# Redesigning a minibinder against a DUF4145 protein

The target was a DUF4145 domain-containing protein from Bacteroidota. Its binding site comprised helices and adjoining loops, which a 67-residue minibinder met mainly with β-strands.

Target sequence: MTVHELIEQTADFEKLQQVEQIKLIAFFHCKEHSKEFFETKHIKEEFEKHSLVTPAGITSLIPRMRKSKPPVFILTKNGNSIHRTIKKELEEQYFGSSHKKEVSQTLRDLLNDIQGGEQKRFLEEAISCFEIKSYRAAITMTWLLTIDCLYDYVLNPTRINTFNQAIQSHGKYKKIVVSKKDDFSDIKESDFIELLRVAKLISNDTRKILDEKLGVRNSCAHPNSLDVLDYKAIGFIQDLVINVINKYQ

Starting binder: RRFYFKKDGDKYESGSYDTYKEDDEEYELYDIAKFDGNKMTLYIYVKNKKGTYEEKYVYDRDKKTIS

The predicted pose of the binder on its target:
Amino acid sequence: MTVHELIEQTADFEKLQQVEQIKLIAFFHCKEHSKEFFETKHIKEEFEKHSLVTPAGITSLIPRMRKSKPPVFILTKNGNSIHRTIKKELEEQYFGSSHKKEVSQTLRDLLNDIQGGEQKRFLEEAISCFEIKSYRAAITMTWLLTIDCLYDYVLNPTRINTFNQAIQSHGKYKKIVVSKKDDFSDIKESDFIELLRVAKLISNDTRKILDEKLGVRNSCAHPNSLDVLDYKAIGFIQDLVINVINKYQ
Amino acid sequence: RRFYFKKDGDKYESGSYDTYKEDDEEYELYDIAKFDGNKMTLYIYVKNKKGTYEEKYVYDRDKKTIS
Repeated sequence: MTVHELIEQTADFEKLQQVEQIKLIAFFHCKEHSKEFFETKHIKEEFEKHSLVTPAGITSLIPRMRKSKPPVFILTKNGNSIHRTIKKELEEQYFGSSHKKEVSQTLRDLLNDIQGGEQKRFLEEAISCFEIKSYRAAITMTWLLTIDCLYDYVLNPTRINTFNQAIQSHGKYKKIVVSKKDDFSDIKESDFIELLRVAKLISNDTRKILDEKLGVRNSCAHPNSLDVLDYKAIGFIQDLVINVINKYQ
Repeated sequence: RRFYFKKDGDKYESGSYDTYKEDDEEYELYDIAKFDGNKMTLYIYVKNKKGTYEEKYVYDRDKKTIS
């Protein structure tokens, strides 16, 4: 990750404390140029290059950062170096396990296929929950998104009459007519999936996926459920986005 | 109302509802996701004849934290 990318990915980077800005810029400057050492002038140049306000006391701040507890920098004959404890913390924070990075990137690539801006933001939030190990939240949000997508699919003028005919044949719901999204609130999700299949608006393979994933969502919400593993959440997100959302959006 | 997707400026909500059986118990489950600026709040409710379990998550997009 470059200094440019650091600044773009950090919300309100310029509002961070000056020592935090210097620490991050020094770390990513060294990473970007494959160097272990830096001089104060290099850090000043990075601030200027990226149109940031250079800390007025940078020449005194860097020596103070060498004397902090824990020290941030160490002075060597080759220049300033980042203290090993701080380097380890920053490497874990920004580059923790290359495997986890690959998984996170694979999930984030799914965002490219989402056509709706609100739905894309919703999926991004689900993936963000996954990235901080909130696997139950990630699963629940992905399910909510999937069902919302299918409601929009059914509300299309070319499909809504077919769906309402399937409702009329259902013993439990035959007095319901769907014309707007609020009208789905009277149909539980397991019956909604069945109605979609009966109406032939989804394939039987899609119904099987939805039934399986509904079981996963229900199990993960349970207070007595076993720990949700990361691979369970990954498969849940990928399968629903690829096989349902992308197909029926 | 058990399911909806509503938008009000930068705020929006989504929710879902189902019932299911597990280990001879009948469960009622619903969840609601609320978005307001940089925060998402997720509520999960699971009910059976013994009571209601509620779980709440607050995700902060800027801090990348959940509570």

All structures and binding outcomes were computed, not measured. Each trial modified the current lead, initially the starting binder. Below, residues numbered above 67 belong to the target and the rest to the binder.

## Trial 1: p.Glu22Tyr + p.Asp31Ser

In the modelled complex, p.Glu22Tyr + p.Asp31Ser bound more favorably than the starting binder and became the current lead. Tyr22 rested against target His222, which glutamate had only grazed. Ser31 gave up a salt bridge to Arg217 but removed a charge beside Thr140, possibly easing burial. Either replacement could have been responsible.

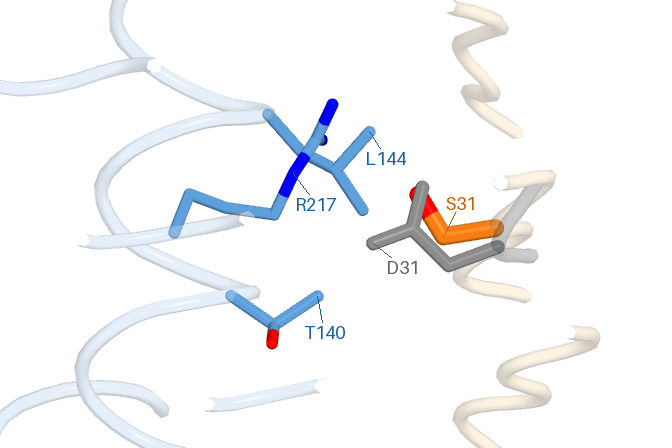
The p.Asp31Ser replacement, old side chain gray and new orange, with target Thr140, Leu144 and Arg217 in blue. Here and below, any dashes link polar atoms that lie close in one sampled model; only those that persist from model to model count as bonds in the text.

## Trial 2: p.Tyr4Glu

Variant p.Tyr4Glu gave a predicted affinity gain and was kept. Tyr4 had no lasting target contact, and Glu4 only brushed Asp182. However, neighboring Phe3 now met Ser185, and Phe5 gained packing and a backbone hydrogen bond with Asp182, suggesting a better-seated loop.

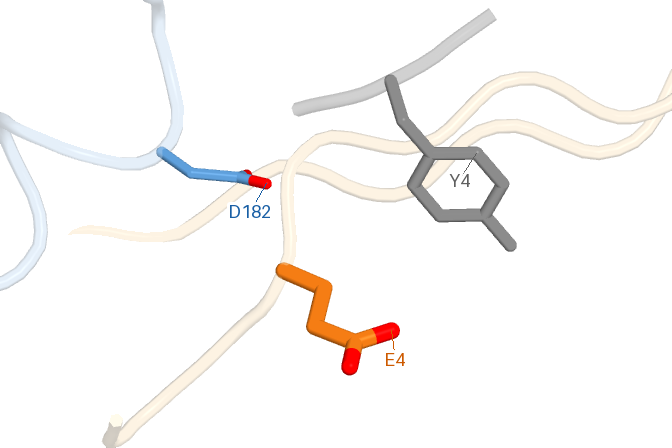
The p.Tyr4Glu replacement near target Asp182, with the old binder overlaid on the new pose.

## Trial 3: p.Tyr59Gln + p.Arg61Trp

The pair p.Tyr59Gln + p.Arg61Trp left the predicted hold much looser and was discarded. Trp61 took over Tyr59's contacts with target Glu125, Ser128 and Ile132, while Gln59 hydrogen-bonded to Ser134. Losing Arg61's salt bridge to Glu125 may have contributed.

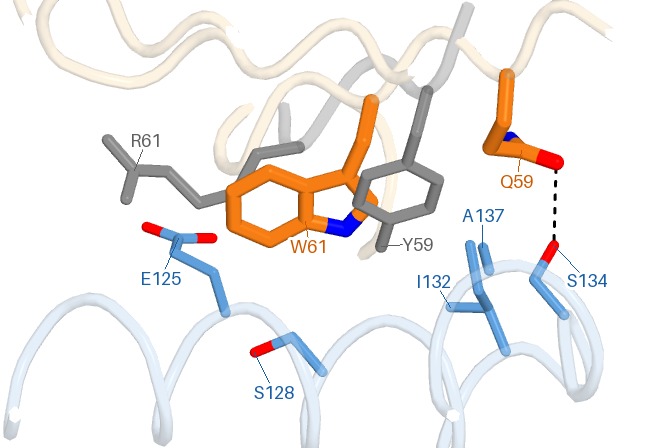
The p.Tyr59Gln + p.Arg61Trp replacements with target Glu125, Ser128, Ile132, Ser134 and Ala137, the old binder overlaid on the new pose.

## Trial 4: p.Phe35Glu + p.Ile66Lys

In simulations, p.Phe35Glu + p.Ile66Lys was predicted to bind less favorably than the current lead. Glu35 formed a salt bridge with target Arg121, but lay near negative Glu125 and lost the ring's packing against Phe122 and Met141. Lys66 scarcely reached Ile132, isoleucine's former partner. Charges apparently substituted poorly for nonpolar contact.

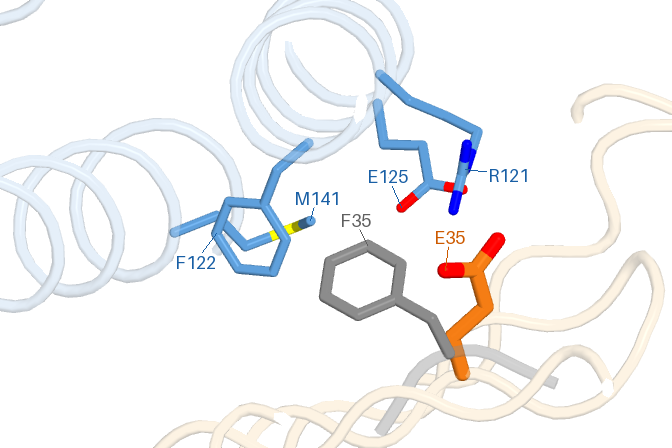
The p.Phe35Glu replacement with target Arg121, Phe122, Glu125 and Met141.

## Trial 5: p.Ser31Asp

The reversion p.Ser31Asp caused a large predicted affinity loss. Aspartate recovered the salt bridge to target Arg217 and pressed against Thr140 and Leu144, which serine had only skimmed. Stripping water from a carboxylate there probably cost more than the ion pair repaid. This trial isolated the value of Ser31.

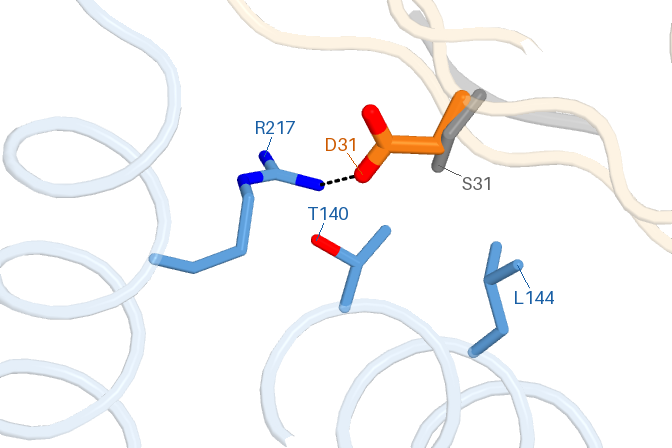
The p.Ser31Asp replacement with target Thr140, Leu144 and Arg217.

## Trial 6: p.Ala33Gly

Replacement p.Ala33Gly loosened the predicted hold. Alanine's methyl group had lain against target Phe122, whereas glycine made only marginal contact with Leu144. Glycine's flexibility may also have weakened the strand.

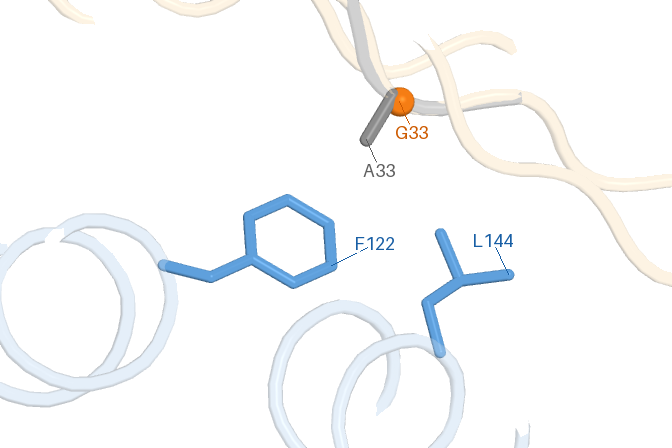
The p.Ala33Gly replacement with target Phe122 and Leu144.

## Trial 7: p.Tyr20Leu

The p.Tyr20Leu variant was predicted to bind less favorably than the current lead. Leucine still met target Asn218 but lost tyrosine's packing and hydrogen bond with His222. Binder Tyr27 also lost contact with that histidine, suggesting that Tyr20 helped organize an aromatic cluster.

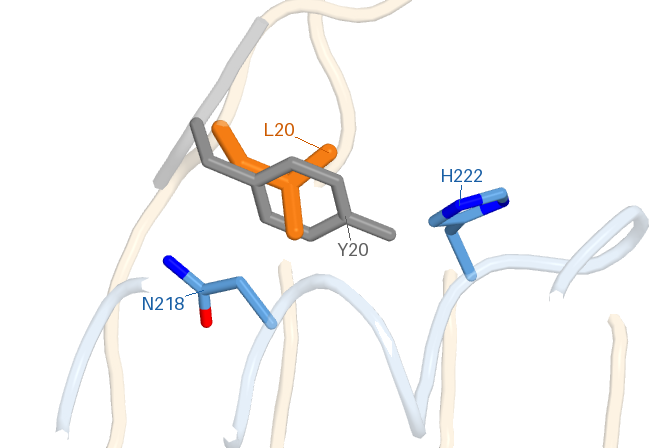
The p.Tyr20Leu replacement with target Asn218 and His222.

## Trial 8: p.Lys7Thr + p.Tyr17Trp

Variant p.Lys7Thr + p.Tyr17Trp gained predicted affinity and became the current lead. Thr7 stayed against target Glu118 without lysine's salt bridge. Trp17 preserved packing with Ile187 and Lys188 and backbone pairing with Glu189, while its side-chain hydrogen bond moved from the backbone of Asp186 to that of Ser185. The larger ring may have fitted better, although neither replacement was tested alone.

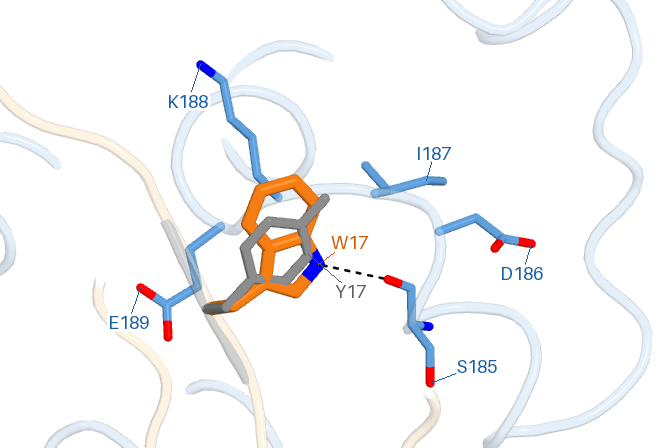
The p.Tyr17Trp replacement with target Ser185 through Glu189.

## Trial 9: p.Trp17Glu + p.Leu42Ile

With p.Trp17Glu + p.Leu42Ile, the predicted hold became far looser. Glu17 gained a salt bridge to target Lys188 but abandoned Ser185 and Ile187. Ile42 retained Ala137 and Met141 but lost Thr140. The new ion pair apparently could not offset poorer fit at one or both positions.

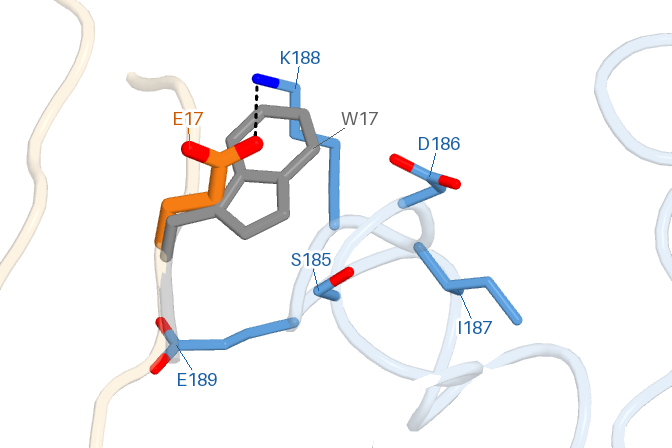
The p.Trp17Glu replacement with target Ser185 through Glu189.

## Trial 10: p.Tyr59Leu

In simulations, p.Tyr59Leu was predicted to bind about as favorably as the current lead and was not adopted. Leucine kept contact with target Glu125 but not Ser128 or Ile132. Those contacts were perhaps dispensable, or balanced by binder Arg61's new salt bridge to Glu124.

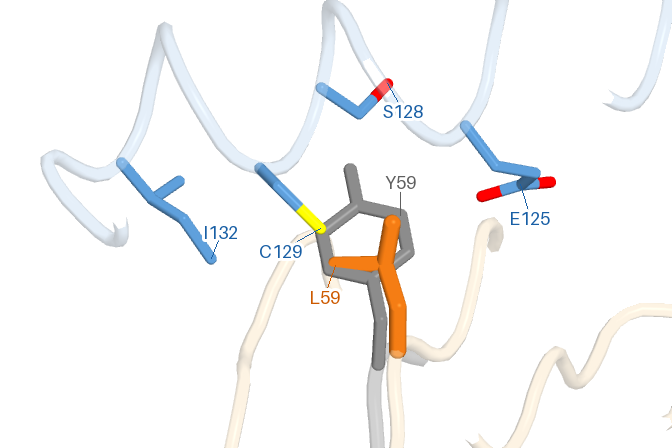
The p.Tyr59Leu replacement with target Glu125, Ser128, Cys129 and Ile132.

## Trial 11: p.Val46Tyr

Variant p.Val46Tyr showed approximate parity in predicted affinity, so the current lead stood. Tyrosine lay against target Pro223 as valine had, while binder Tyr53 lost its contact there. The extra bulk seemingly just redistributed packing.

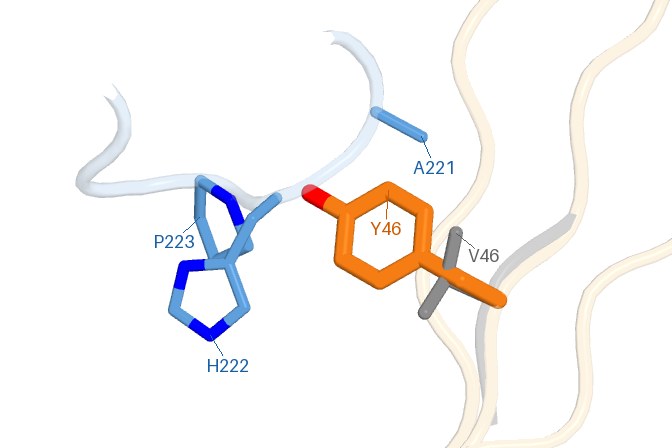
The p.Val46Tyr replacement with target Ala221, His222 and Pro223.

## Trial 12: p.Asp18Phe + p.Val46Tyr

Together, p.Asp18Phe + p.Val46Tyr left the predicted hold much looser. The variant could not be placed reliably, so its contacts were unknown. Because Tyr46 alone had been tolerated, suspicion fell on Phe18, whose ring could not reproduce aspartate's hydrogen bonds to the backbone and side chain of target Ser190.

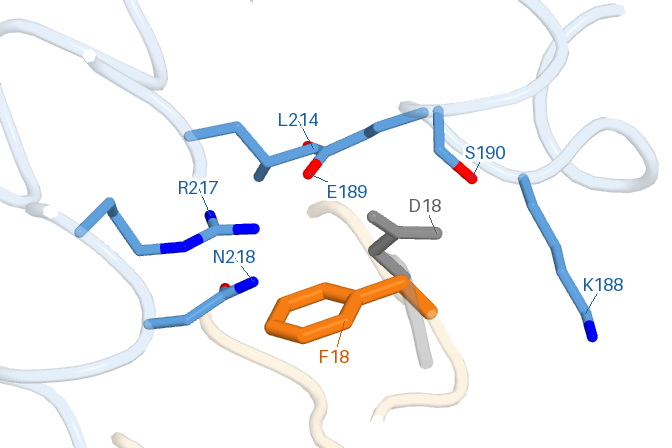
The p.Asp18Phe replacement with target Lys188 through Ser190, Leu214, Arg217 and Asn218.

## Trial 13: p.Tyr22Phe

The modelled p.Tyr22Phe variant bound about as favorably as the current lead, which was retained. Both rings rested against target His222, suggesting that the hydroxyl added little.

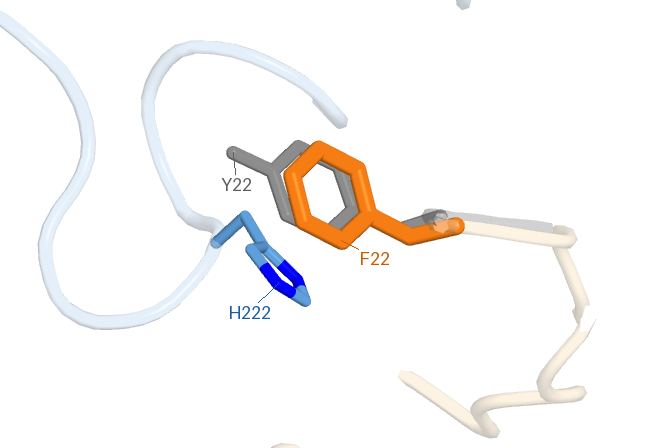
The p.Tyr22Phe replacement with target His222.

## Trial 14: p.Arg2Asn + p.Phe3Ser

Variant p.Arg2Asn + p.Phe3Ser gave near parity in predicted affinity and was not kept. Asn2 lacked arginine's salt bridges to target Asp183 and Asp186, while Ser3 maintained contact with Ser185 and hydrogen-bonded to Asp182. Either the bridges mattered little or the new bond compensated.

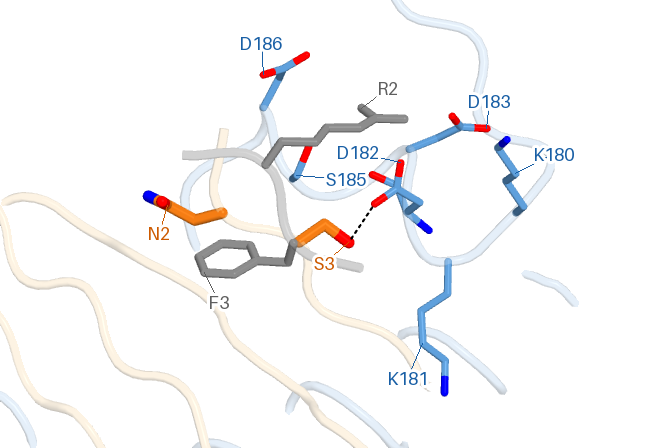
The p.Arg2Asn + p.Phe3Ser replacements with target Lys180 through Asp183, Ser185 and Asp186.

## Trial 15: p.Asp18Asn + p.Arg61Leu

The combination p.Asp18Asn + p.Arg61Leu loosened the predicted hold. Asn18 preserved hydrogen bonding to target Ser190 and removed a negative charge near Glu189. Leu61 exchanged the Glu125 salt bridge for packing against Glu125, Cys129 and Met141. The missing bridge, or weaker hydrogen bonds from a neutral amide, could have explained the loss.

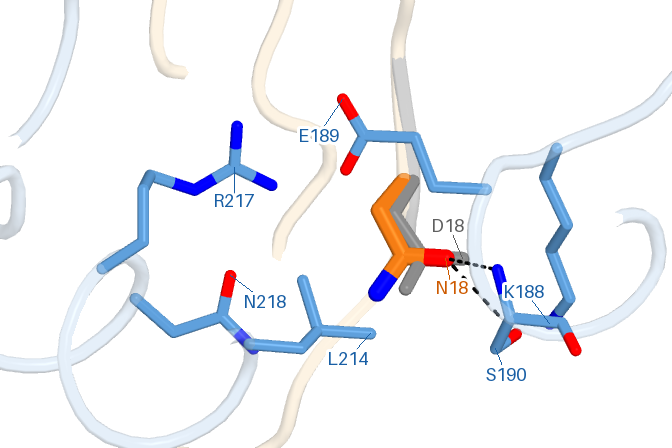
The p.Asp18Asn replacement with target Lys188 through Ser190, Leu214, Arg217 and Asn218.

## Trial 16: p.Leu42Gly + p.Lys64Ser

The p.Leu42Gly + p.Lys64Ser variant was computed to bind less favorably than the current lead. Glycine forfeited leucine's packing against target Ala137, Thr140 and Met141, whereas position 64 only grazed Ile132 before and after. Removing leucine was the likelier cause, though it was not isolated.

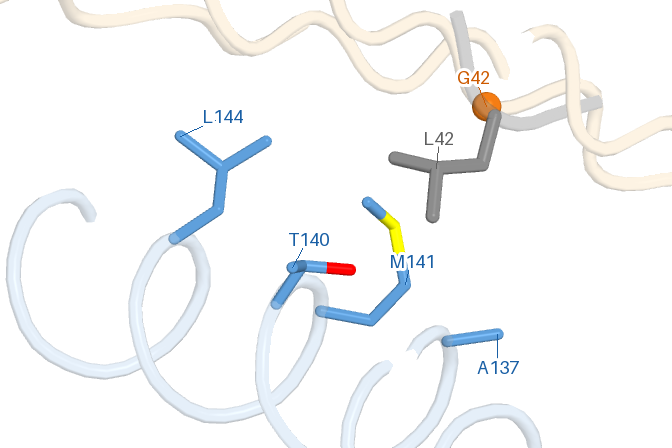
The p.Leu42Gly replacement with target Ala137, Thr140, Met141 and Leu144.

## Trial 17: p.Tyr20Ile + p.Phe35Leu

Variant p.Tyr20Ile + p.Phe35Leu lost predicted affinity. Ile20 reached target Asn218 but no longer His222, and Leu35 kept Arg121 while losing Phe122, Glu125 and Met141. Hydrophobicity without a ring's reach seemed insufficient at one or both positions.

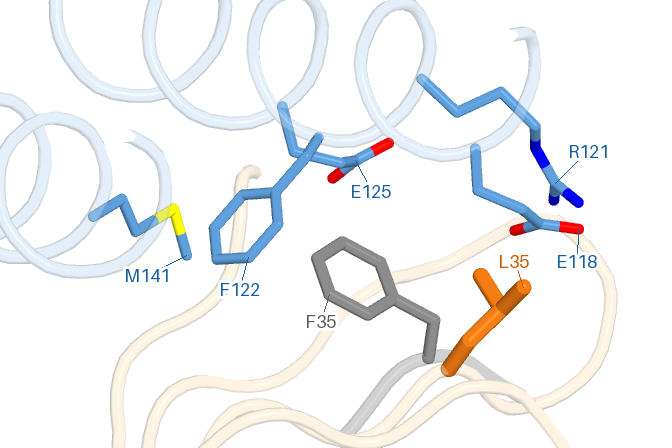
The p.Phe35Leu replacement with target Glu118, Arg121, Phe122, Glu125 and Met141.

## Trial 18: p.Asp18Arg + p.Tyr20Asn

The pair p.Asp18Arg + p.Tyr20Asn left the predicted hold far looser. No trustworthy binding arrangement emerged, so new contacts could not explain the result. Plausibly, the long, positive Arg18 disrupted bonding to target Ser190, while the short Asn20 missed His222.

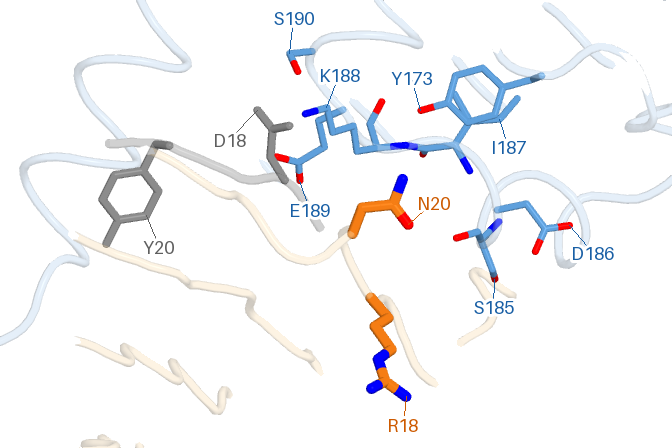
The p.Asp18Arg + p.Tyr20Asn variant overlaid on the earlier pose, with target Tyr173 and Ser185 through Ser190.

## The resulting design

The best design came from trial 8 and carried p.Tyr4Glu + p.Lys7Thr + p.Tyr17Trp + p.Glu22Tyr + p.Asp31Ser. Its predicted binding was far more favorable than the starting binder's, and its interface was modelled with confidence.

Final binder: RRFEFKTDGDKYESGSWDTYKYDDEEYELYSIAKFDGNKMTLYIYVKNKKGTYEEKYVYDRDKKTIS

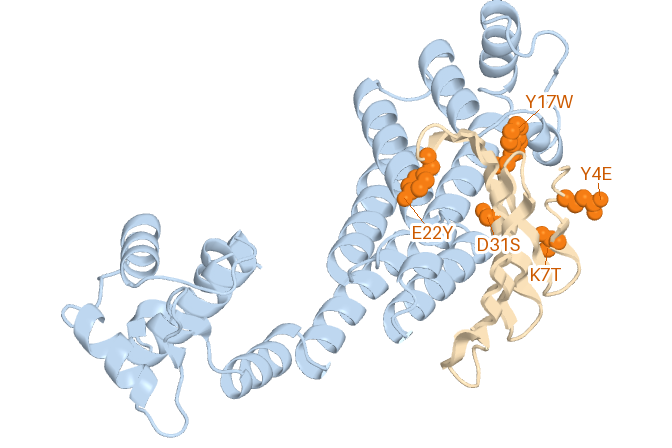
The final complex, target pale blue and binder pale orange, with side chains changed from the start as orange spheres.

## What the predictions favored

At the center of the binder's sheet, the predictions favored nonpolar packing: Ala33 and aromatic Phe35 against target Phe122, and Leu42 against Ala137, Thr140 and Met141. At position 31, small, neutral serine was strongly preferred to aspartate.

Along the second strand, they favored a large aromatic residue at 17 beside target Ile187 and Lys188, a short hydrogen-bond acceptor such as Asp18 facing Ser190, and Tyr20 reaching His222. Elsewhere, Glu4 seemed to help indirectly, and Arg61 opposite Glu125 appeared worth keeping. Evidence for positions 17, 18, 35, 42 and 61 came from paired replacements and was less certain. Positions 2, 3, 22, 46 and 59 tolerated some change.

The changes to avoid were glycine at packed strand positions, loss of the rings at 17, 20 and 35, bulk at 18, and charge against nonpolar surface. A new salt bridge repeatedly accompanied weaker predicted binding, so it was no substitute for fit.